Mutating a minibinder against an RNA polymerase alpha C-terminal domain protein

A binder at this site had to meet acidic side chains, greasy side chains and the polar backbone of a loop with one continuous surface, although each calls for different chemistry. The target was an RNA polymerase alpha subunit C-terminal domain-containing protein from a Candidatus Rokubacteria bacterium, and the binder was a helical miniprotein of 80 residues. All structures and binding outcomes here were computational estimates, and none was measured.

Target sequence: MTTGAPEEDEEAEVASSEAYLREALGKTLEELALPARAINALKGADMHVVADLVQKSETDLVDVKNLGEKSIDEIKAALATLGLSLGMRIDPNVLGALGRGIAGELR

Starting binder sequence: NNERRRLRRLKRQAIRILKQIMKASPNLRESIKYYIKQVEKARSIRELKRIIRIVIFFLLFFPSKDARRFVRELIRLLKQ

In silico complex, binder last:
Amino acid sequence: MTTGAPEEDEEAEVASSEAYLREALGKTLEELALPARAINALKGADMHVVADLVQKSETDLVDVKNLGEKSIDEIKAALATLGLSLGMRIDPNVLGALGRGIAGELR
Amino acid sequence: NNERRRLRRLKRQAIRILKQIMKASPNLRESIKYYIKQVEKARSIRELKRIIRIVIFFLLFFPSKDARRFVRELIRLLKQ
């Protein structure tokens, strides 16, 4: 059997799905359409990229100085435009497995 | 025709699964609503299956209650 297989197209589609999520999580807070005051408050709480933010719960954000309820609603809306939410956990083992092509075993 | 009917059936099945994920994991509600909108907008089976693959990656990247079961159900849709 010849080896000019369609597997390369499947691998490219898998890489595109992974790349979408990695790119969304790597965005800076400035890339969210948020007021500067909200961005500064988040930076004061040592958050700098979207990945930092999605791992916080809404209740975690209530404890951030100078971050009001309106700002929290704006944060949730901005994350939703990227297909993300607050309170998400990033599993390091899944992230590492994505690099080894675990997506190619999804059938 | 048959292709359009098949697309509607696959969309209905995908949305049903997405709603079950939302019920099982309320913290993912906003993310799942985004993906439901993307499924509703899909104009071809190829486009729909691309969205399904993104949802599978989302569930593996952000594990949820019963994520493994939902991933299997979504993979079955890819094979139709």

In the starting model, the binder's helix 2 lay along target T81 to S85, while helix 3 reached from target E13 to the nonpolar L25, M88 and I90. Each mutant was built from and compared with the parent, meaning the best design at that point.

After F62M, the binder showed a predicted loss in affinity relative to the parent. F62, in the loop after helix 3, had rested against target M88, and the mutant could not be docked reliably. A flexible chain may have replaced the ring poorly in this setting.

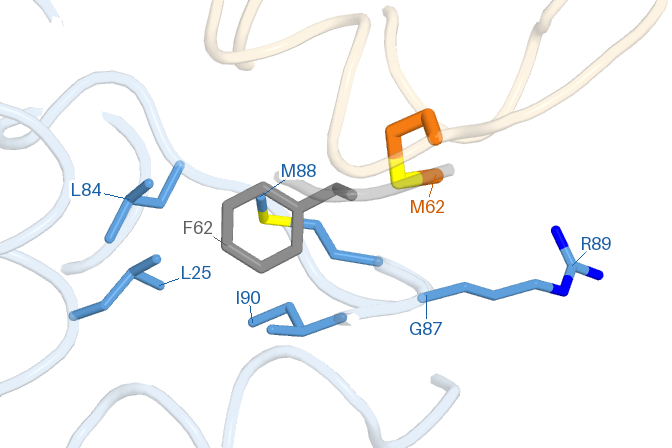
F62M near target G87, M88 and R89, with the old side chain gray, the new one orange and target residues blue. These views use one predicted model apiece and draw its polar contacts as dashes; the text counts only contacts that most of the models share.

With E30Q, S31R and I75L installed, the design was predicted to be an inferior binder. S31 had hydrogen bonded to the backbone of target L84 and S85, whereas E30 only grazed target A80, and I75, in helix 4, target L106. No dependable pose emerged. Arginine may have been too large so near the loop, but it was not tested alone.

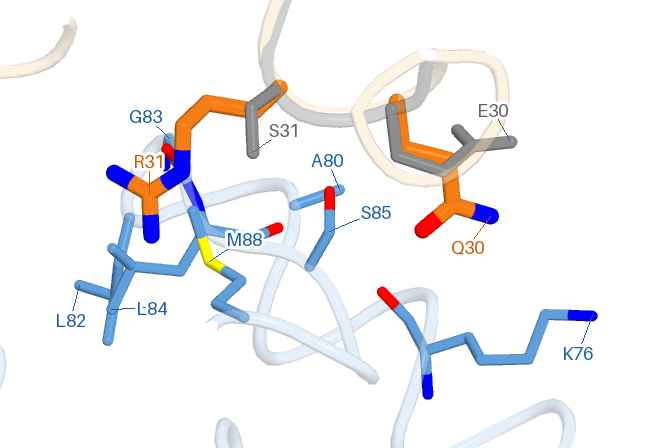
S31R and E30Q near target A80, L84 and S85, with the mutant overlaid on the parent's pose.

Engineered into the parent, S31A, Y35H and F61S greatly tightened predicted binding. A31 gave up serine's hydrogen bonds and sat against target L84. H35 hydrogen bonded to the backbone of target G83, which tyrosine had only skimmed. F61, in helix 3, had contacted target L25, I90 and L95; S61 instead met target M88 and made a backbone-to-backbone hydrogen bond with target R89. Binder K49 also reached target E13, and binder R50 target S16 and S17, while binder F57 left target E18. Smaller side chains may have let the binder settle differently, though no single mutation could take the credit. This mutant became the parent.

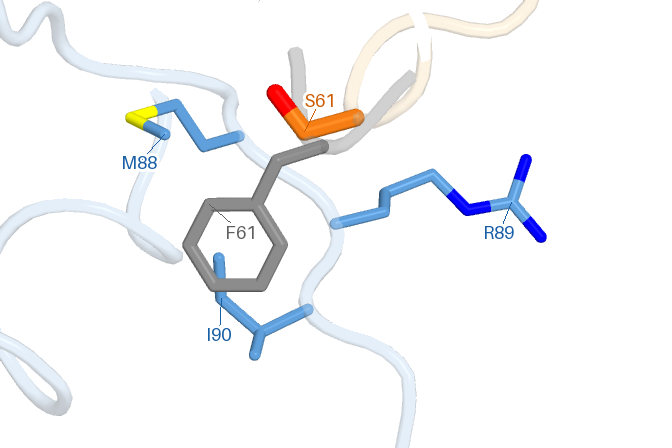
F61S beside target M88, R89 and I90, with the old binder overlaid on the new pose.

For the Y34Q mutant, the interface was predicted to bind far worse. Y34, in helix 2, had covered target T81, L82 and G83 and hydrogen bonded to target Y20. With glutamine the model found no convincing placement, suggesting that a polar chain could not stand in for the broad ring.

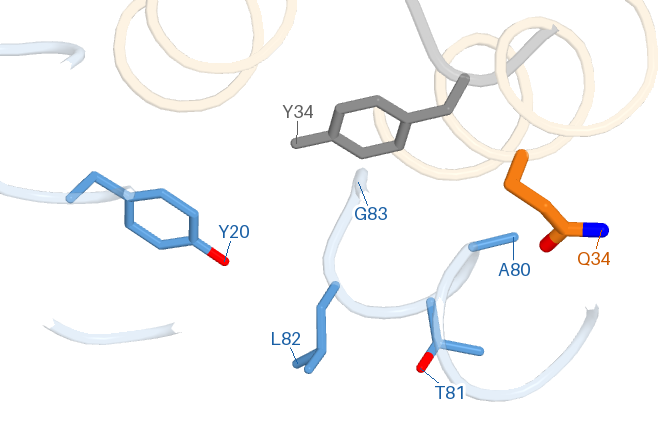
Y34Q beside target Y20, T81, L82 and G83.

As for F62Y, the binder ended up with far weaker predicted binding. Tyrosine kept phenylalanine's contacts with target G87 and M88 and added hydrogen bonds to the backbone of target S85 and L86. Elsewhere, binder K49 lost target E13 and binder F57 lost target I90. Satisfying the hydroxyl may have pulled the binder out of position.

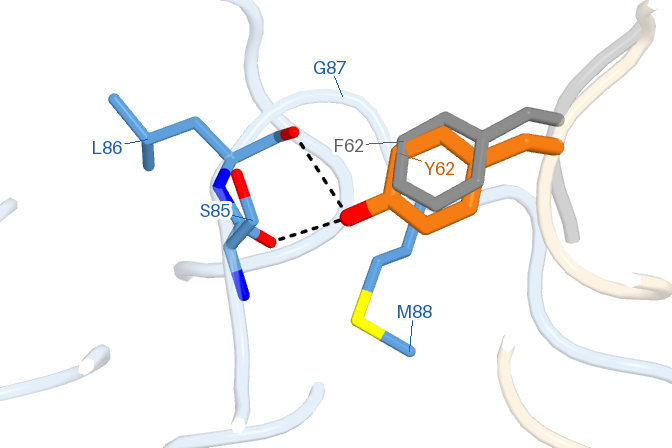
F62Y beside target S85, L86, G87 and M88.

In our computational screen, R50I, S61M and F62Q together were predicted to weaken binding sharply. R50 had lain over target S16 and S17, S61 against target M88 and R89, and F62 against target G87 and M88. The mutant's placement was uncertain. Crowding at 61 or polarity at 62 could have been responsible, but the effects were not separable.

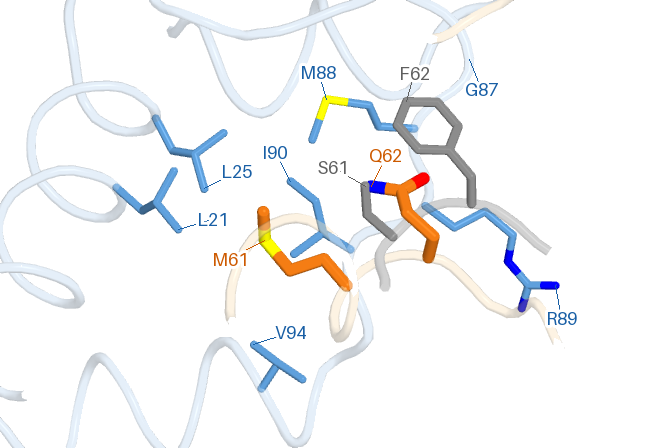
S61M and F62Q near target G87, M88, R89 and I90.

After L28F, R46N, R50A and F58Y, the binder showed a large predicted loss in affinity. L28 had only brushed target S85, but R46 had contacted target E13, R50 target S16 and S17, and F58 target L84, S85 and M88. No reliable complex was modelled. Removing two arginines near an acidic helix and adding a hydroxyl against the loop were both plausible costs.

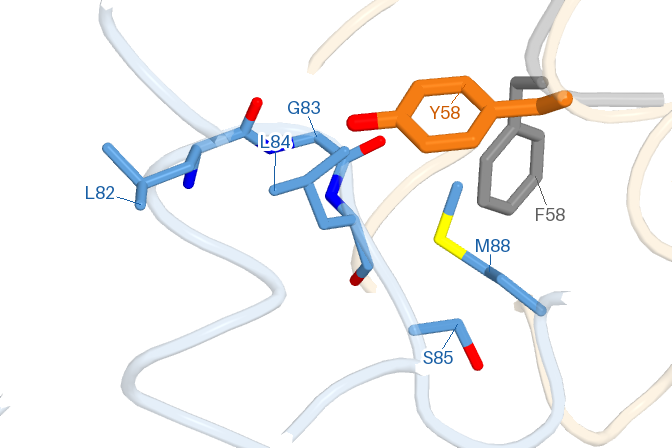
F58Y near target L84, S85 and M88, with the mutant overlaid on the parent's pose.

With Y34F installed, the design was predicted to be a far superior binder. The ring still covered target T81, L82 and G83, and its hydrogen bond to target Y20 became a nonpolar contact. Only the hydroxyl had been removed, so that bond probably had not repaid the cost of taking a polar group out of water. F34 was carried forward.

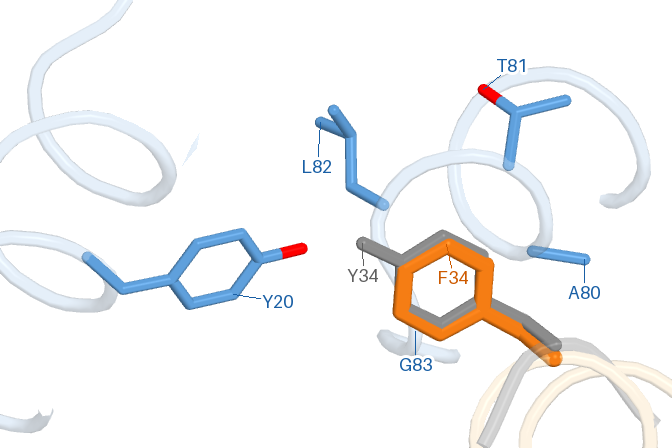
Y34F beside target Y20, T81, L82 and G83.

Engineered into the parent, E30R, R50I, F58V and F62M tightened predicted binding. Where E30 had hardly reached target A80, R30 formed a salt bridge with target D73 and a hydrogen bond to its backbone, a natural match of charges. I50 added target E13 to the S16 and S17 contacts of arginine. V58 largely withdrew from the loop that F58 had leaned on, and M62 kept target G87 and M88. Binder N27 gained a hydrogen bond to target S85 and binder F57 reached target M88, while binder R46 lost a salt bridge with target D9. All four mutations entered the parent. F62M had been unfavorable alone in the starting design, so either its effect depended on context or the others outweighed it.

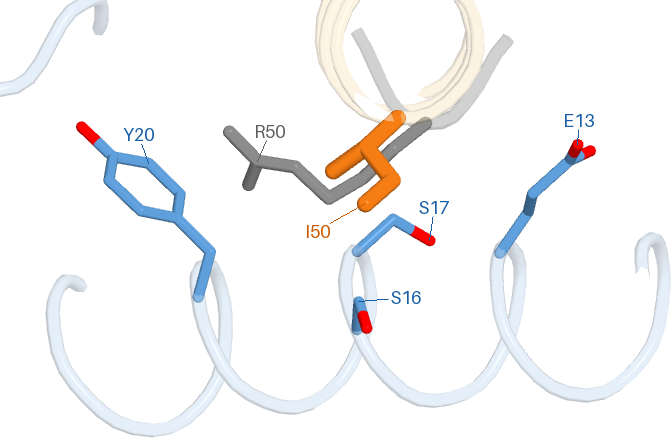
R50I beside target E13, S16, S17 and Y20.

For the mutant carrying R30W, R53M, F57L and P63G, the interface was predicted to bind far worse. Beyond R30's link to target D73, the parent had salt bridges from R53 to target E10 and E13, F57 nestled among target L21, L25, M88, I90 and L98, and P63 against target R89. The mutant had no trustworthy pose. It had shed positive charge, ring surface and loop rigidity at once, and any of these might have mattered.

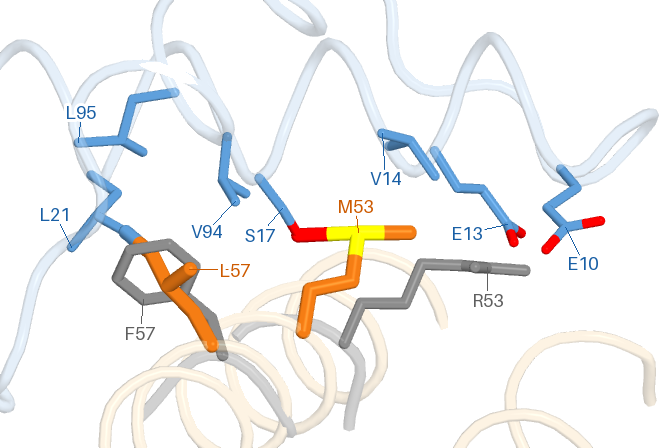
F57L and R53M near target E10, E13, V14 and L21.

As for R30H, A31L, R46V and I54Y, the binder ended up with much weaker predicted binding. R46 had been peripheral, but R30 had paired with target D73, A31 had fitted against target G83 and L84, and I54 against target S17 and Y20. The docking was inconclusive. Histidine is shorter than arginine and mostly neutral, and the larger residues at 31 and 54 may have lacked room.

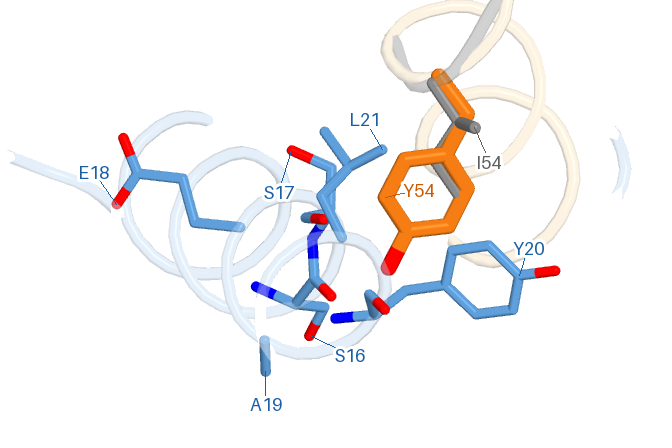
I54Y near target S17, Y20 and L21, with the mutant overlaid on the parent's pose.

In our computational screen, F34L was predicted to weaken binding greatly. F34 had covered target T81, L82 and G83, and with leucine no credible pose was found. Hydrophobicity alone was apparently insufficient, and this stretch seemed to need a flat ring.

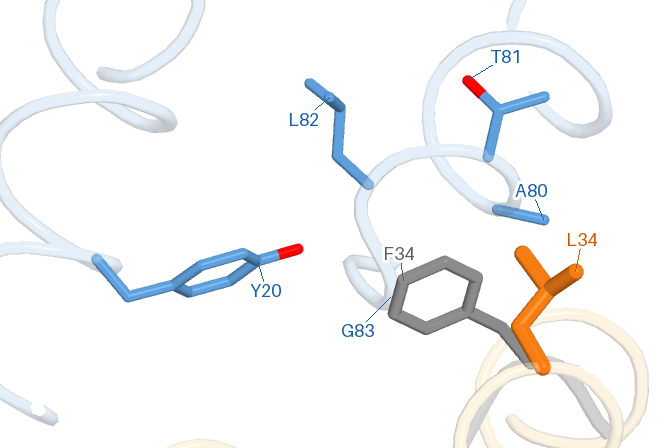
F34L near target T81, L82 and G83, with the mutant overlaid on the parent's pose.

After K49R, M62R and P63Y, the binder showed a steep predicted drop in affinity. K49 had touched target E13, M62 target G87 and M88, and P63 target R89. The complex could not be modelled with confidence. K49R kept its charge, so suspicion fell more on the loop, where arginine brought a positive charge near target R89 and proline's constraint was lost.

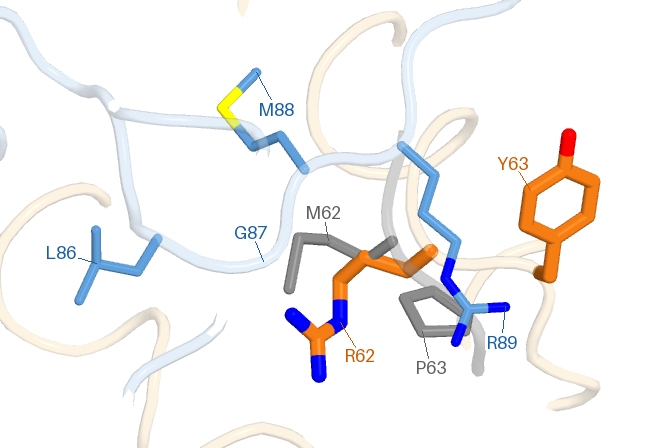
M62R and P63Y near target G87, M88 and R89, with the mutant overlaid on the parent's pose.

With R46T installed, the design was predicted to be a roughly equivalent binder. R46, in helix 3, had only glanced off target A12, E13 and S16, and threonine kept a faint contact with E13. The position seemed to contribute little by then, and the parent retained arginine.

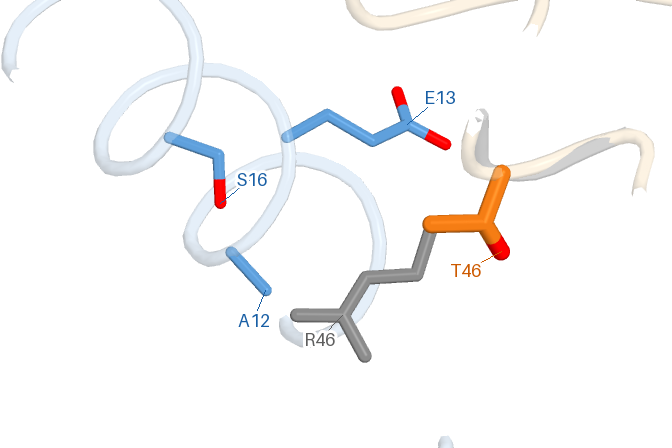
R46T beside target A12, E13 and S16.

Engineered into the parent, F34Y, I50K and P63L greatly loosened predicted binding. Y34 restored the hydrogen bond to target Y20. K50 kept target S16 and hydrogen bonded to target S17 through backbone, but lost isoleucine's contact with target E13. L63 met target R89 as proline had. The result agreed with the earlier preference for phenylalanine over tyrosine, although the other mutations may have contributed.

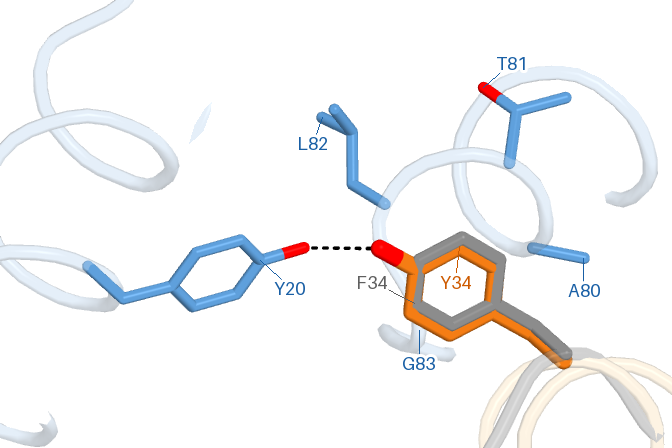
F34Y beside target Y20, T81, L82 and G83.

For the mutant with R30H, A31L, K49W and M62F, the interface was predicted to bind much worse. The replaced residues had contacted target D73, G83 and L84, E13, and G87 and M88, respectively, and no pose could be assigned securely. R30H and A31L had now appeared together in two weaker mutants, which cast doubt on the pair without isolating either.

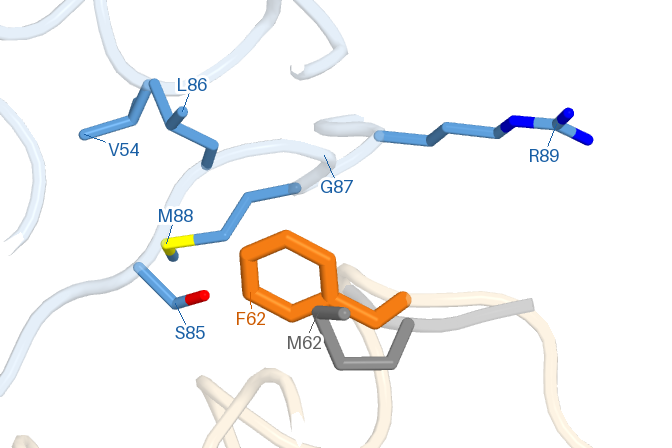
M62F near target G87, M88 and R89, with the mutant overlaid on the parent's pose.

As for L28M, F34W, I50E and F57M, the binder ended up with far poorer predicted binding. M28 stayed marginal near target S85. W34 extended to target A80 and hydrogen bonded to the backbone of target T81. E50 hydrogen bonded to target S16 and S17 but put a negative charge near target E13, which both it and binder K49 no longer touched. M57 kept target L21 but traded L25, M88, I90 and L98 for S17, E18 and I102, and binder N27 lost its bond to target S85. The new polar contacts probably could not offset the lost nonpolar ones.

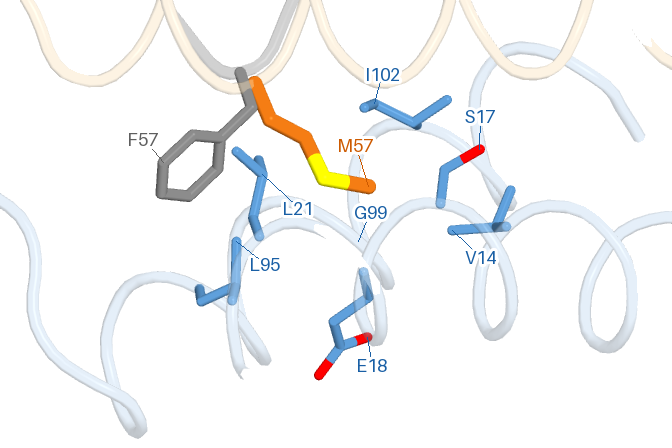
F57M beside target S17, E18, L21 and I102.

The best design overall carried E30R, S31A, Y34F, Y35H, R50I, F58V, F61S and F62M. It was predicted to bind far better than the starting design, with a confidently modelled interface.

Final binder sequence: NNERRRLRRLKRQAIRILKQIMKASPNLRRAIKFHIKQVEKARSIRELKIIIRIVIFVLLSMPSKDARRFVRELIRLLKQ

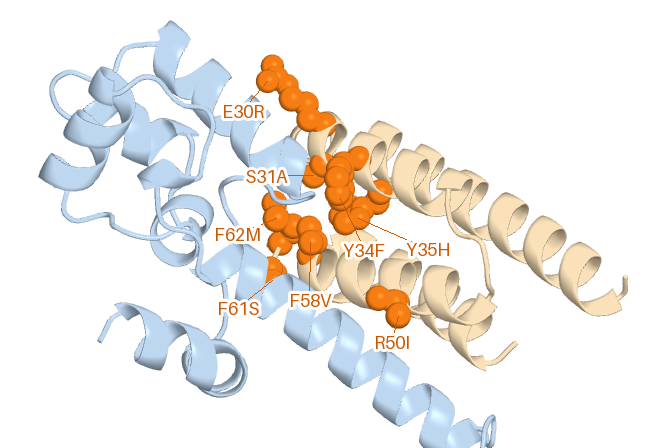
The final complex, with the target pale blue, the binder pale orange and side chains that differ from the start as orange spheres.

The predictions favored a binder anchored by two phenylalanines, F34 over target T81 to G83 and F57 among target L21, L25, M88, I90 and L98. The evidence was clearest at 34, where single mutations placed phenylalanine above tyrosine and leucine, and tyrosine above glutamine. Support for the other preferences came mostly from combined mutations and modelled contacts. These favored arginines at 30 and 53 to pair with target D73 and with target E10 and E13, and isoleucines at 50 and 54 against the target helix around S17. Along the target's loop they favored small residues at 31 and 61, a backbone-binding histidine at 35, and a nonpolar residue at 62 followed by proline. Position 46 tolerated threonine. The predictions argued against bulk at 31 and 54, against removing the salt-bridging arginines, and against hydroxyls on the rings at 34 and 62, where extra hydrogen bonds came with weaker computed binding.